# A minibinder meets MobC

Our starting design is a 71-residue minibinder with no reliably predicted way of sitting on its target, the plasmid mobilization relaxosome protein MobC from Chitinophaga.

Starting design: MSDAFIALVKSLLLEFIDKVEAKENDPDVPPGQRKIPRALRREFVALVADLDEWARLRKRHKKKRRKSRKR

Target, possibly a single domain of MobC: MIMEREKKSKGLQLPHVVPIRISKEKHRELSDLLQHSHCRSMSELLRNIIDNRKIVVEHWDQGSRLLLEELALIRKEIQSIGVNINQATRRVNSEKQPADRISHALDIVRFFHHADERITRLFTLMAKLSERW

Computed backbone of the complex, before any changes:
């Protein structure tokens, strides 16, 4: 059965709040459905279900989804390295002893080396995306 | 990692952002499948911002080395 896609663009004022508690398993199920749907929030998803509306499900290319997940991990690692570089830079700026300043500067060099590894993985991912496009 | 290499990586990411935007707006792509290209675009944009920050940090490090040599 093919689910029909329908765009909902109308804003509504919704004054009533109904709090609910759900199991961890049901929360995981609804979160997975939300991620693959056109809905922008769990509230929108639940309202569509309550109104007995068809939920348009986005059919992801499995290969593209795996690449997106890998990209997100690479970005997190690059961001973490950036935080470490910023912290090491502040230590260089505040340190007065030349030997200690050199030590902090070496940490920055090491962090950039780790970033090279992540950039290599990024290029590999971009090459895979290019093959699909 | 050199400034020239960072600029190359940024240039390639910007090119990919353009390709992803084309996919996001492609009339042949079902509307329900546009969430993936949208997410990819957001990740590439964030990476460009991260590379810009690294370029700023590298410029500050390079500037301090030159001042040390003048003494």
């Amino acid at each position: 059965m093919i689910m029909e896609r329908e765009k909902k663009s109308k804003g509504l004022q919704l004054p009533h709040v109904v709090p609910i508690r759900i199991s961890k398993e049901k929360h995981r199920e609804l979160s997975d459905l939300l991620q693959h749907s056109h809905c922008r929030s769990m509230s929108e998803l639940l309202r569509n279900i309550i109104d007995n509306r068809k939920i348009v499900v986005e059919h992801w290319d499995q290969g593209s989804r795996l690449l997106l997940e890998e990209l997100a991990l690479i970005r997190k690692e690059i961001q973490s390295i950036g935080v470490n570089i910023n912290q090491a830079t502040r230590r260089v700026n505040s340190e007065k002893q030349p030997a200690d300043r050199i030590s902090h500067a070496l940490d920055i060099v090491r962090f950039f080396h780790h970033a090279d590894e992540r950039i290599t993985r990024l290029f590999t991912l971009m090459a895979k995306l290019s093959e699909r496009w | 990692m050199s400034d020239a290499f960072i600029a190359l990586v940024k240039s390639l990411l910007l090119e990919f952002i353009d390709k992803v935007e084309a996919k996001e707006n492609d009339p042949d792509v079902p509307p329900g499948q546009r969430k993936i290209p949208r997410a990819l675009r957001r990740e590439f944009v964030a990476l460009v911002a991260d590379l810009d920050e690294w370029a700023r940090l590298r410029k500050r490090h390079k500037k301090k080395r030159r001042k040390s040599r003048k003494r």

Each effect we discuss reflects how a model rates the interface, so structures and outcomes alike are computed, not measured.

## 1. I36R

We begin by putting arginine in place of Ile36, in the binder's second helix, which has no dependable contacts to lose. Predicted affinity falls. The mutant has no settled position either, so the contacts cannot tell us why.

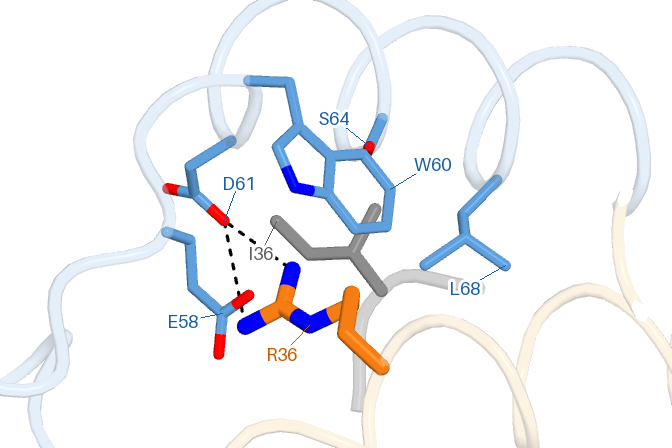
I36R near target Trp60 and Asp61, with the old side chain gray, the new one orange and target residues blue. Throughout, dashed lines are the polar contacts of just the one model drawn; the description keeps to bonds found in a majority of the models.

## 2. F16M

Back on the unplaced starting design, Phe16 in the first helix becomes methionine. Computed binding goes up sharply, and we keep the replacement. The binder now has a defined position, with Met16 against target Met126 and Leu129. A flexible hydrophobic chain may fit this patch better than a rigid ring.

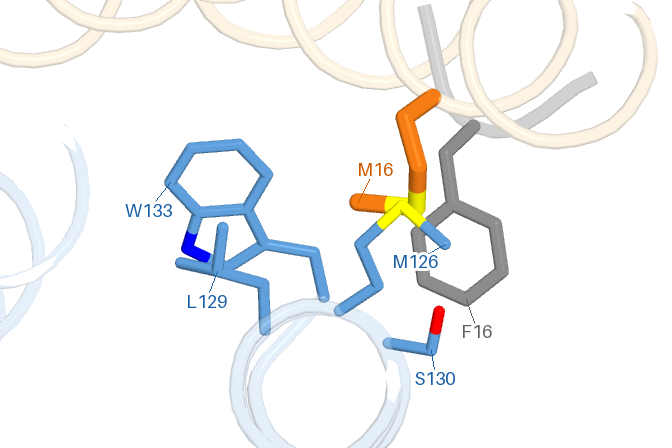
F16M with target Met126, Leu129, Ser130 and Trp133.

## 3. E43G+D50Y

This mutant removes two acids from the second helix. Glu43 lies against target Leu71 and Ala72 and forms a salt bridge with Arg75, while Asp50 only grazes target Arg75 and Gln79. Predicted affinity falls steeply, and the binder's placement becomes uncertain. Losing negative charge beside Arg75 is a plausible cause, though glycine can also destabilize a helix.

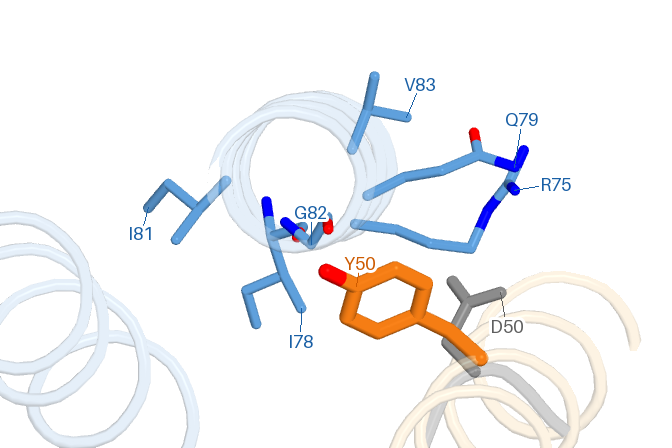
D50Y laid onto the earlier pose, near target Arg75 and Gln79.

## 4. L47Y+H61S

On the same helix, Leu47 touches target Arg75, Ile78 and Leu122, and His61 touches target Thr89. Changing them to tyrosine and serine is expected to enhance affinity, making this the best design so far.

Tyr47 packs in much the same place and hydrogen-bonds to the backbone of target Leu71 and Arg75, while Ser61 has no lasting partner. Binder Asp50 gains a salt bridge to Arg75 and a hydrogen bond to Gln79. Tyrosine seems the likelier contributor, but it is never tested alone.

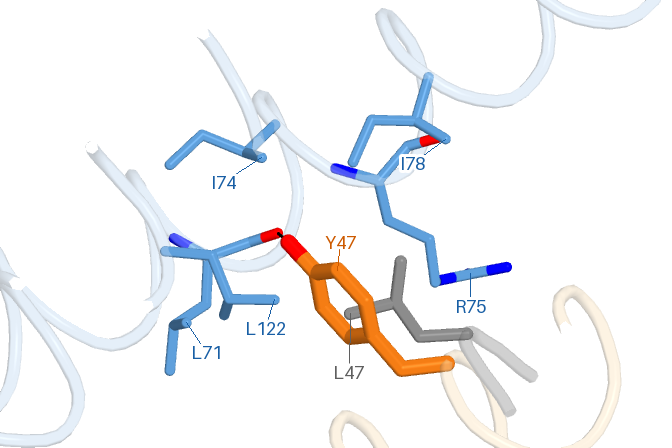
L47Y among target Leu71, Arg75, Ile78 and Leu122.

## 5. K23I+P31E

Next we replace Lys23, which rests on target Trp133, and Pro31, a binder loop residue with no consistent contact. Computed binding goes far down, and no clear arrangement remains. Isoleucine may lack lysine's reach across the ring, or the loop may need proline's stiffness.

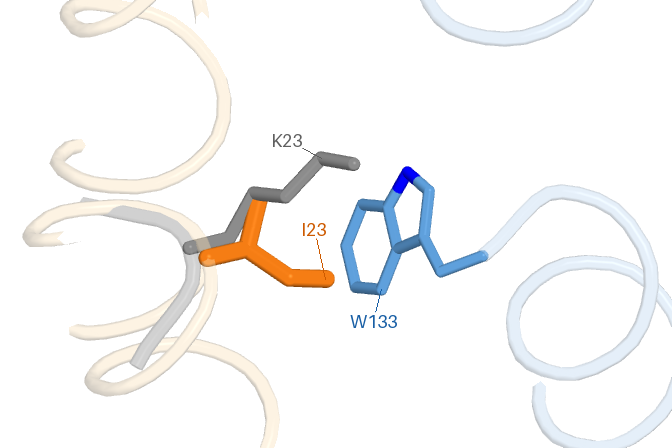
K23I laid onto the earlier pose, beside target Trp133.

## 6. L12F+A39V

Here two binder side chains grow: Leu12, against target Phe123, and Ala39, against target Leu68. The pair is expected to reduce affinity greatly. The binder can no longer be placed reliably, perhaps because one or both sites lack room.

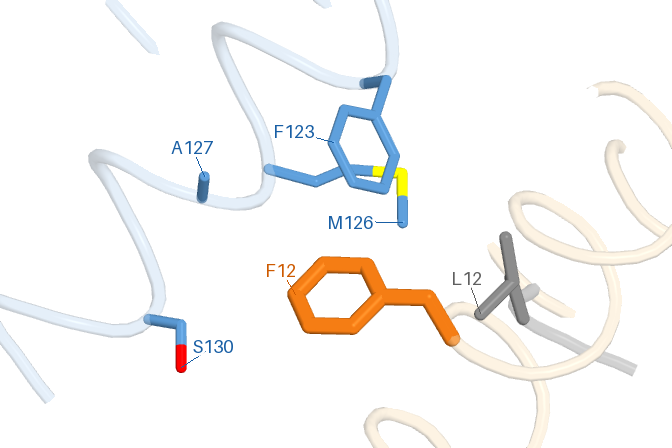
L12F near target Phe123, Met126, Ala127 and Ser130.

## 7. R58L+K64W

Late in the second helix, Arg58 and Lys64 make no sustained contact, and both become hydrophobic. Predicted affinity rises, so we carry both replacements forward.

Leu58 meets target Phe112, and Trp64 lies on target Val92 and Asn93, hydrogen-bonding to the latter. Binder Trp54 also picks up target Ile78, Ile81 and Ala115. Together, the changes probably extend the buried hydrophobic surface.

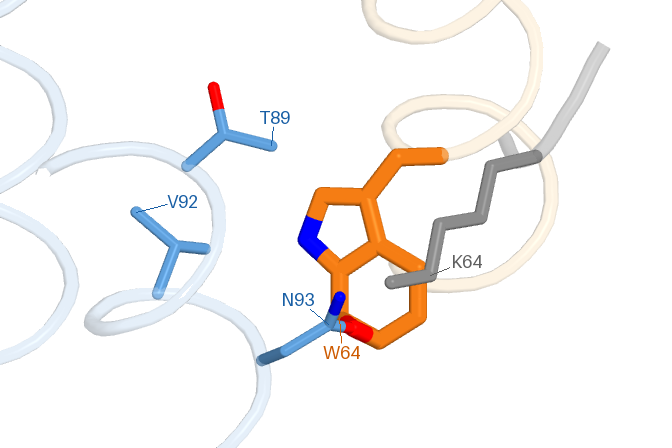
K64W near target Thr89, Val92 and Asn93, with the old binder laid onto the new pose.

## 8. L13V+Q33A

Now we shorten Leu13, which touches target Met126, and the loop's Gln33, which packs and hydrogen-bonds with target His59. The result is a large fall in predicted affinity. Val13 still reaches Met126, but Ala33 sits against target Trp60 instead of His59. The missing hydrogen bond is a reasonable suspect, although valine may contribute.

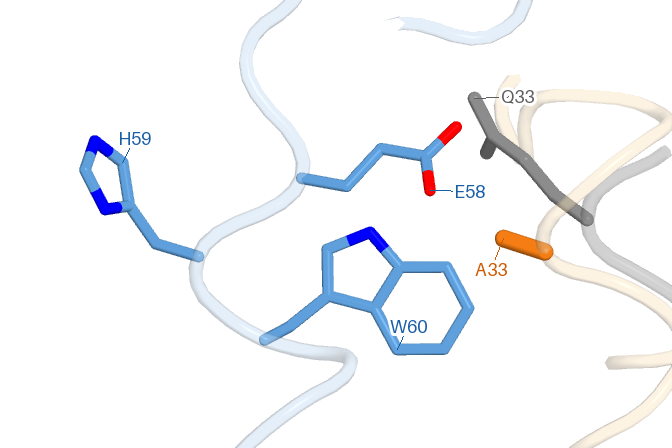
Q33A with target Glu58, His59 and Trp60.

## 9. K19Q+L57M

Binder Lys19 leans on target Trp133, and Leu57 covers target Gly82, Ile85 and Asn86. With glutamine and methionine in their places, computed binding goes down sharply. The mutant has no trustworthy pose, so we cannot say which site is responsible.

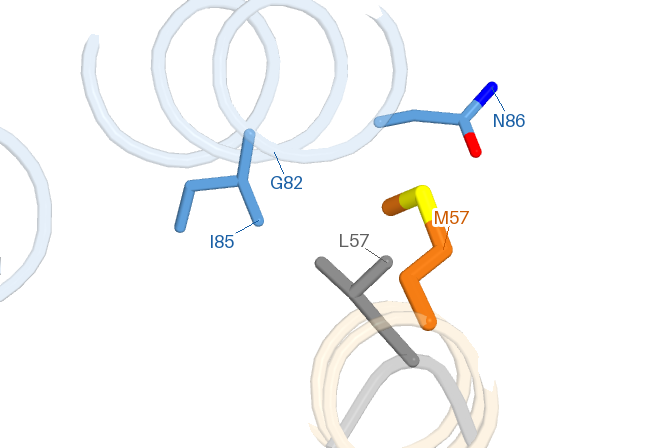
L57M opposite target Gly82, Ile85 and Asn86.

## 10. E43W+S68W

Tryptophan replaces both Glu43, the salt-bridge partner of target Arg75, and Ser68, which has no regular partner. Predicted affinity falls a long way, and the binder loses its defined position. A bulky, neutral ring at position 43 cannot keep the salt bridge, which may explain part of this.

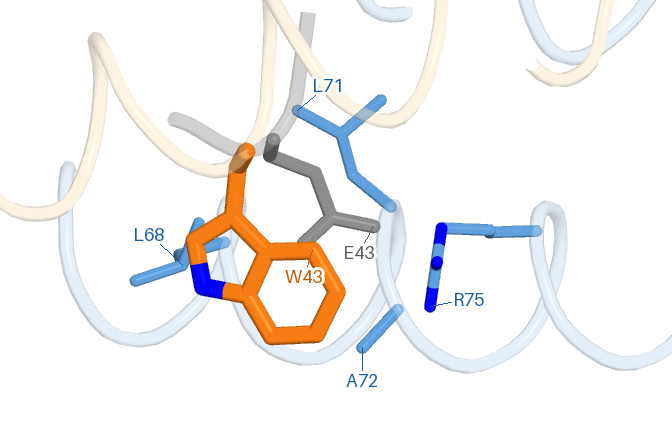
E43W among target Leu68, Leu71, Ala72 and Arg75.

## 11. L12A+L58K

Two binder leucines change here: Leu12, on target Phe123, and Leu58, on target Phe112. These replacements are expected to reduce affinity. Ala12 touches target Met126 instead, Lys58 still reaches Phe112, and binder Phe5 and Val9 both leave Phe123. Looser packing along the first helix could be the cost, as could a charge beside a hydrophobic patch.

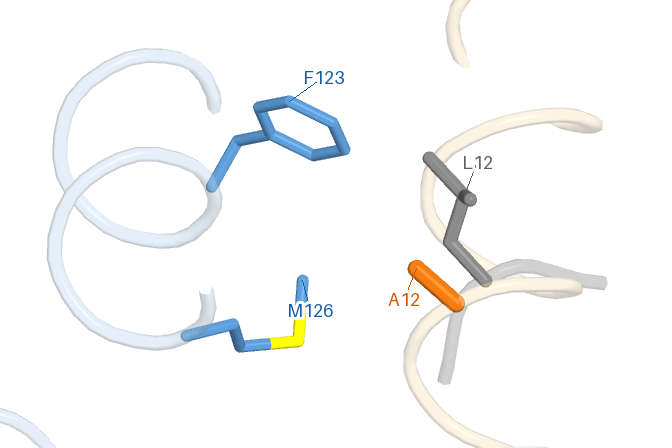
L12A with target Phe123 and Met126.

## 12. W64Q+S68Y

Trp64, which contacts target Val92 and Asn93, becomes glutamine, and the binder's unengaged Ser68 becomes tyrosine. Predicted affinity is essentially unchanged, and we stay with the best design so far. Gln64 just brushes Asn93, and Tyr68 finds no stable contact. This hints that Leu58 matters more than Trp64 in mutant 7.

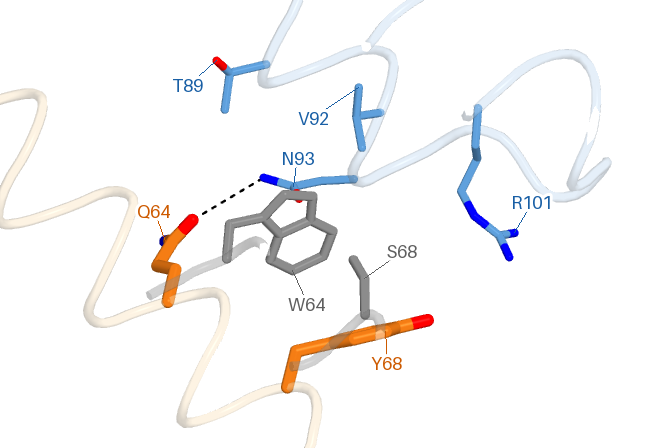
W64Q+S68Y with target Thr89, Val92, Asn93 and Arg101.

## 13. Q33L

This time Gln33, hydrogen-bonded to target His59, changes alone. Computed binding goes down steeply, leaving no dependable pose. Leucine is similar in size, but its side chain cannot hydrogen-bond. Neither can the alanine of mutant 8, so the polar amide is probably what counts.

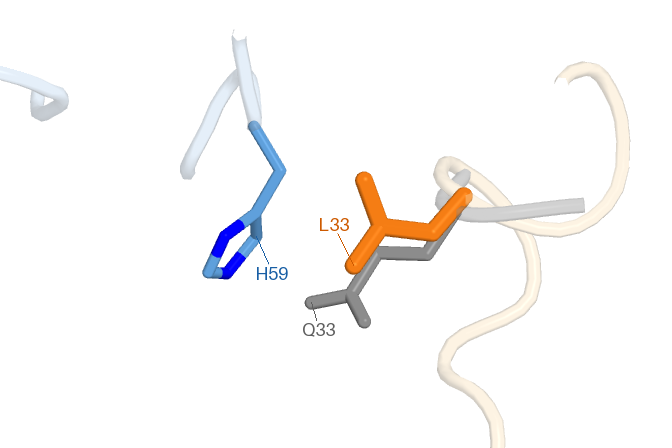
Q33L laid onto the earlier pose, beside target His59.

## 14. K19M+E43D

Lys19, on target Trp133, loses its charge, while Glu43, paired with target Arg75, keeps its charge but shortens by one carbon. Predicted affinity falls heavily, and the placement becomes unclear. Aspartate may be too short, or position 19 may need lysine. Every change tried at either position comes with another, so we cannot separate these ideas.

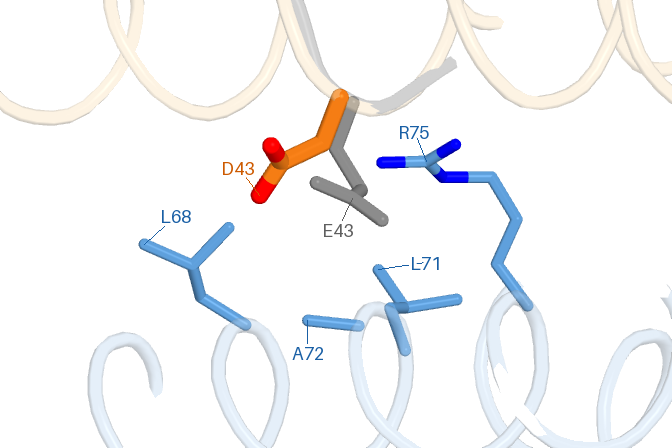
E43D laid onto the earlier pose, near target Leu68, Ala72 and Arg75.

## 15. V9A+W54L

We trim Val9, on target Phe123, and Trp54, which spreads over target Ile78, Ile81, Gly82, Ile85, Phe112 and Ala115. Computed binding goes up, and both replacements stay.

Ala9 still touches Phe123, and Leu54 keeps only Phe112 and Ala115. Some packing elsewhere is lost, but binder Met1 and Phe5 now reach target Asp116, and Leu13 reaches target Leu122. Smaller side chains may let the first helix settle closer.

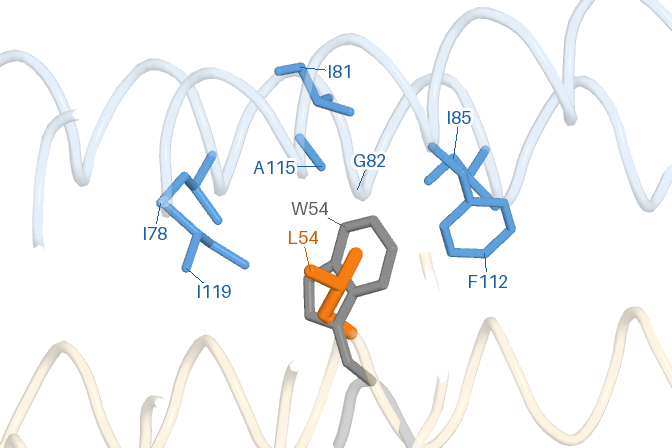
W54L among target Ile78, Ile85, Phe112 and Ala115.

## 16. I36R

We return to the first replacement, now with Ile36 resting against target Trp60 and Arg65. Again it is expected to reduce affinity, and we keep isoleucine. Arg36 stays on Trp60 and forms a salt bridge with target Asp61, but leaves Arg65. The new charge pair apparently does not repay the loss of isoleucine's compact packing.

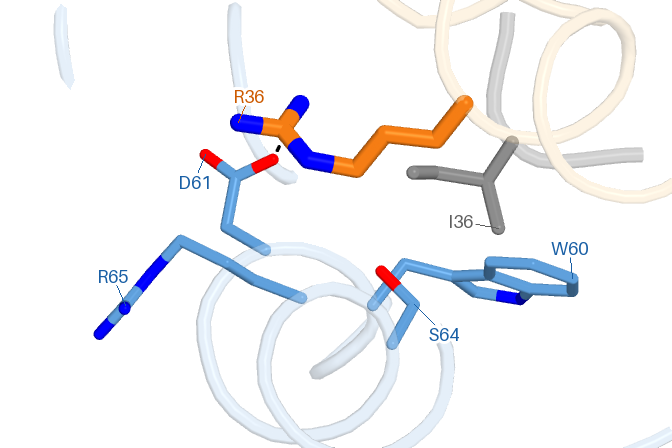
I36R with target Trp60, Asp61, Ser64 and Arg65.

## What MobC wants from a binder

The best design overall is mutant 15, carrying V9A+F16M+L47Y+W54L+R58L+H61S+K64W. Its predicted affinity is far above the starting design's, and its interface is modelled with confidence.

Final design: MSDAFIALAKSLLLEMIDKVEAKENDPDVPPGQRKIPRALRREFVAYVADLDELARLLKRSKKWRRKSRKR

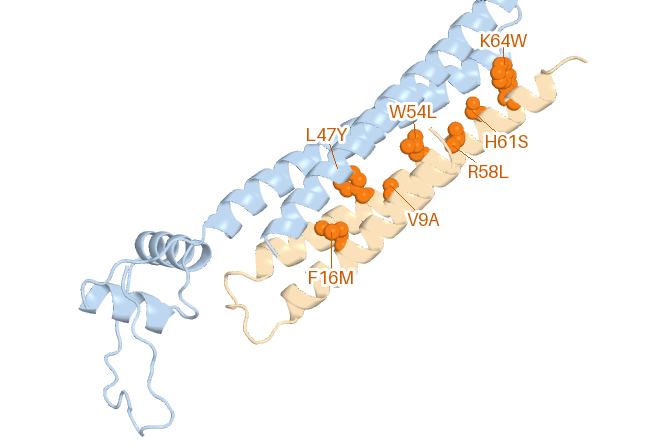
The final complex, with the target pale blue, the binder pale orange and side chains that differ from the start as orange spheres.

The predictions favor two binder helices presenting hydrophobic faces to the target's helices. On the first, Phe5, Leu8, Ala9, Leu12 and Leu13 cover the region around target Phe123 and Met126. Flexible methionine at position 16 is the one gain traced to a single replacement, and the long chains of Lys19 and Lys23 lie on target Trp133.

On the second helix, they favor isoleucine at 36, a tyrosine at 47 that both packs and hydrogen-bonds, and leucines at 54, 57 and 58 near target Ile85 and Phe112. Position 64 appears more tolerant. The favored polar pairings are binder Gln33 with target His59, and binder Glu43 and Asp50 with target Arg75.

The predictions argue directly against arginine at binder position 36 and leucine at 33. Less certainly, because the evidence comes from paired replacements, they discourage resizing Leu12 and replacing Glu43, Lys19 or Lys23.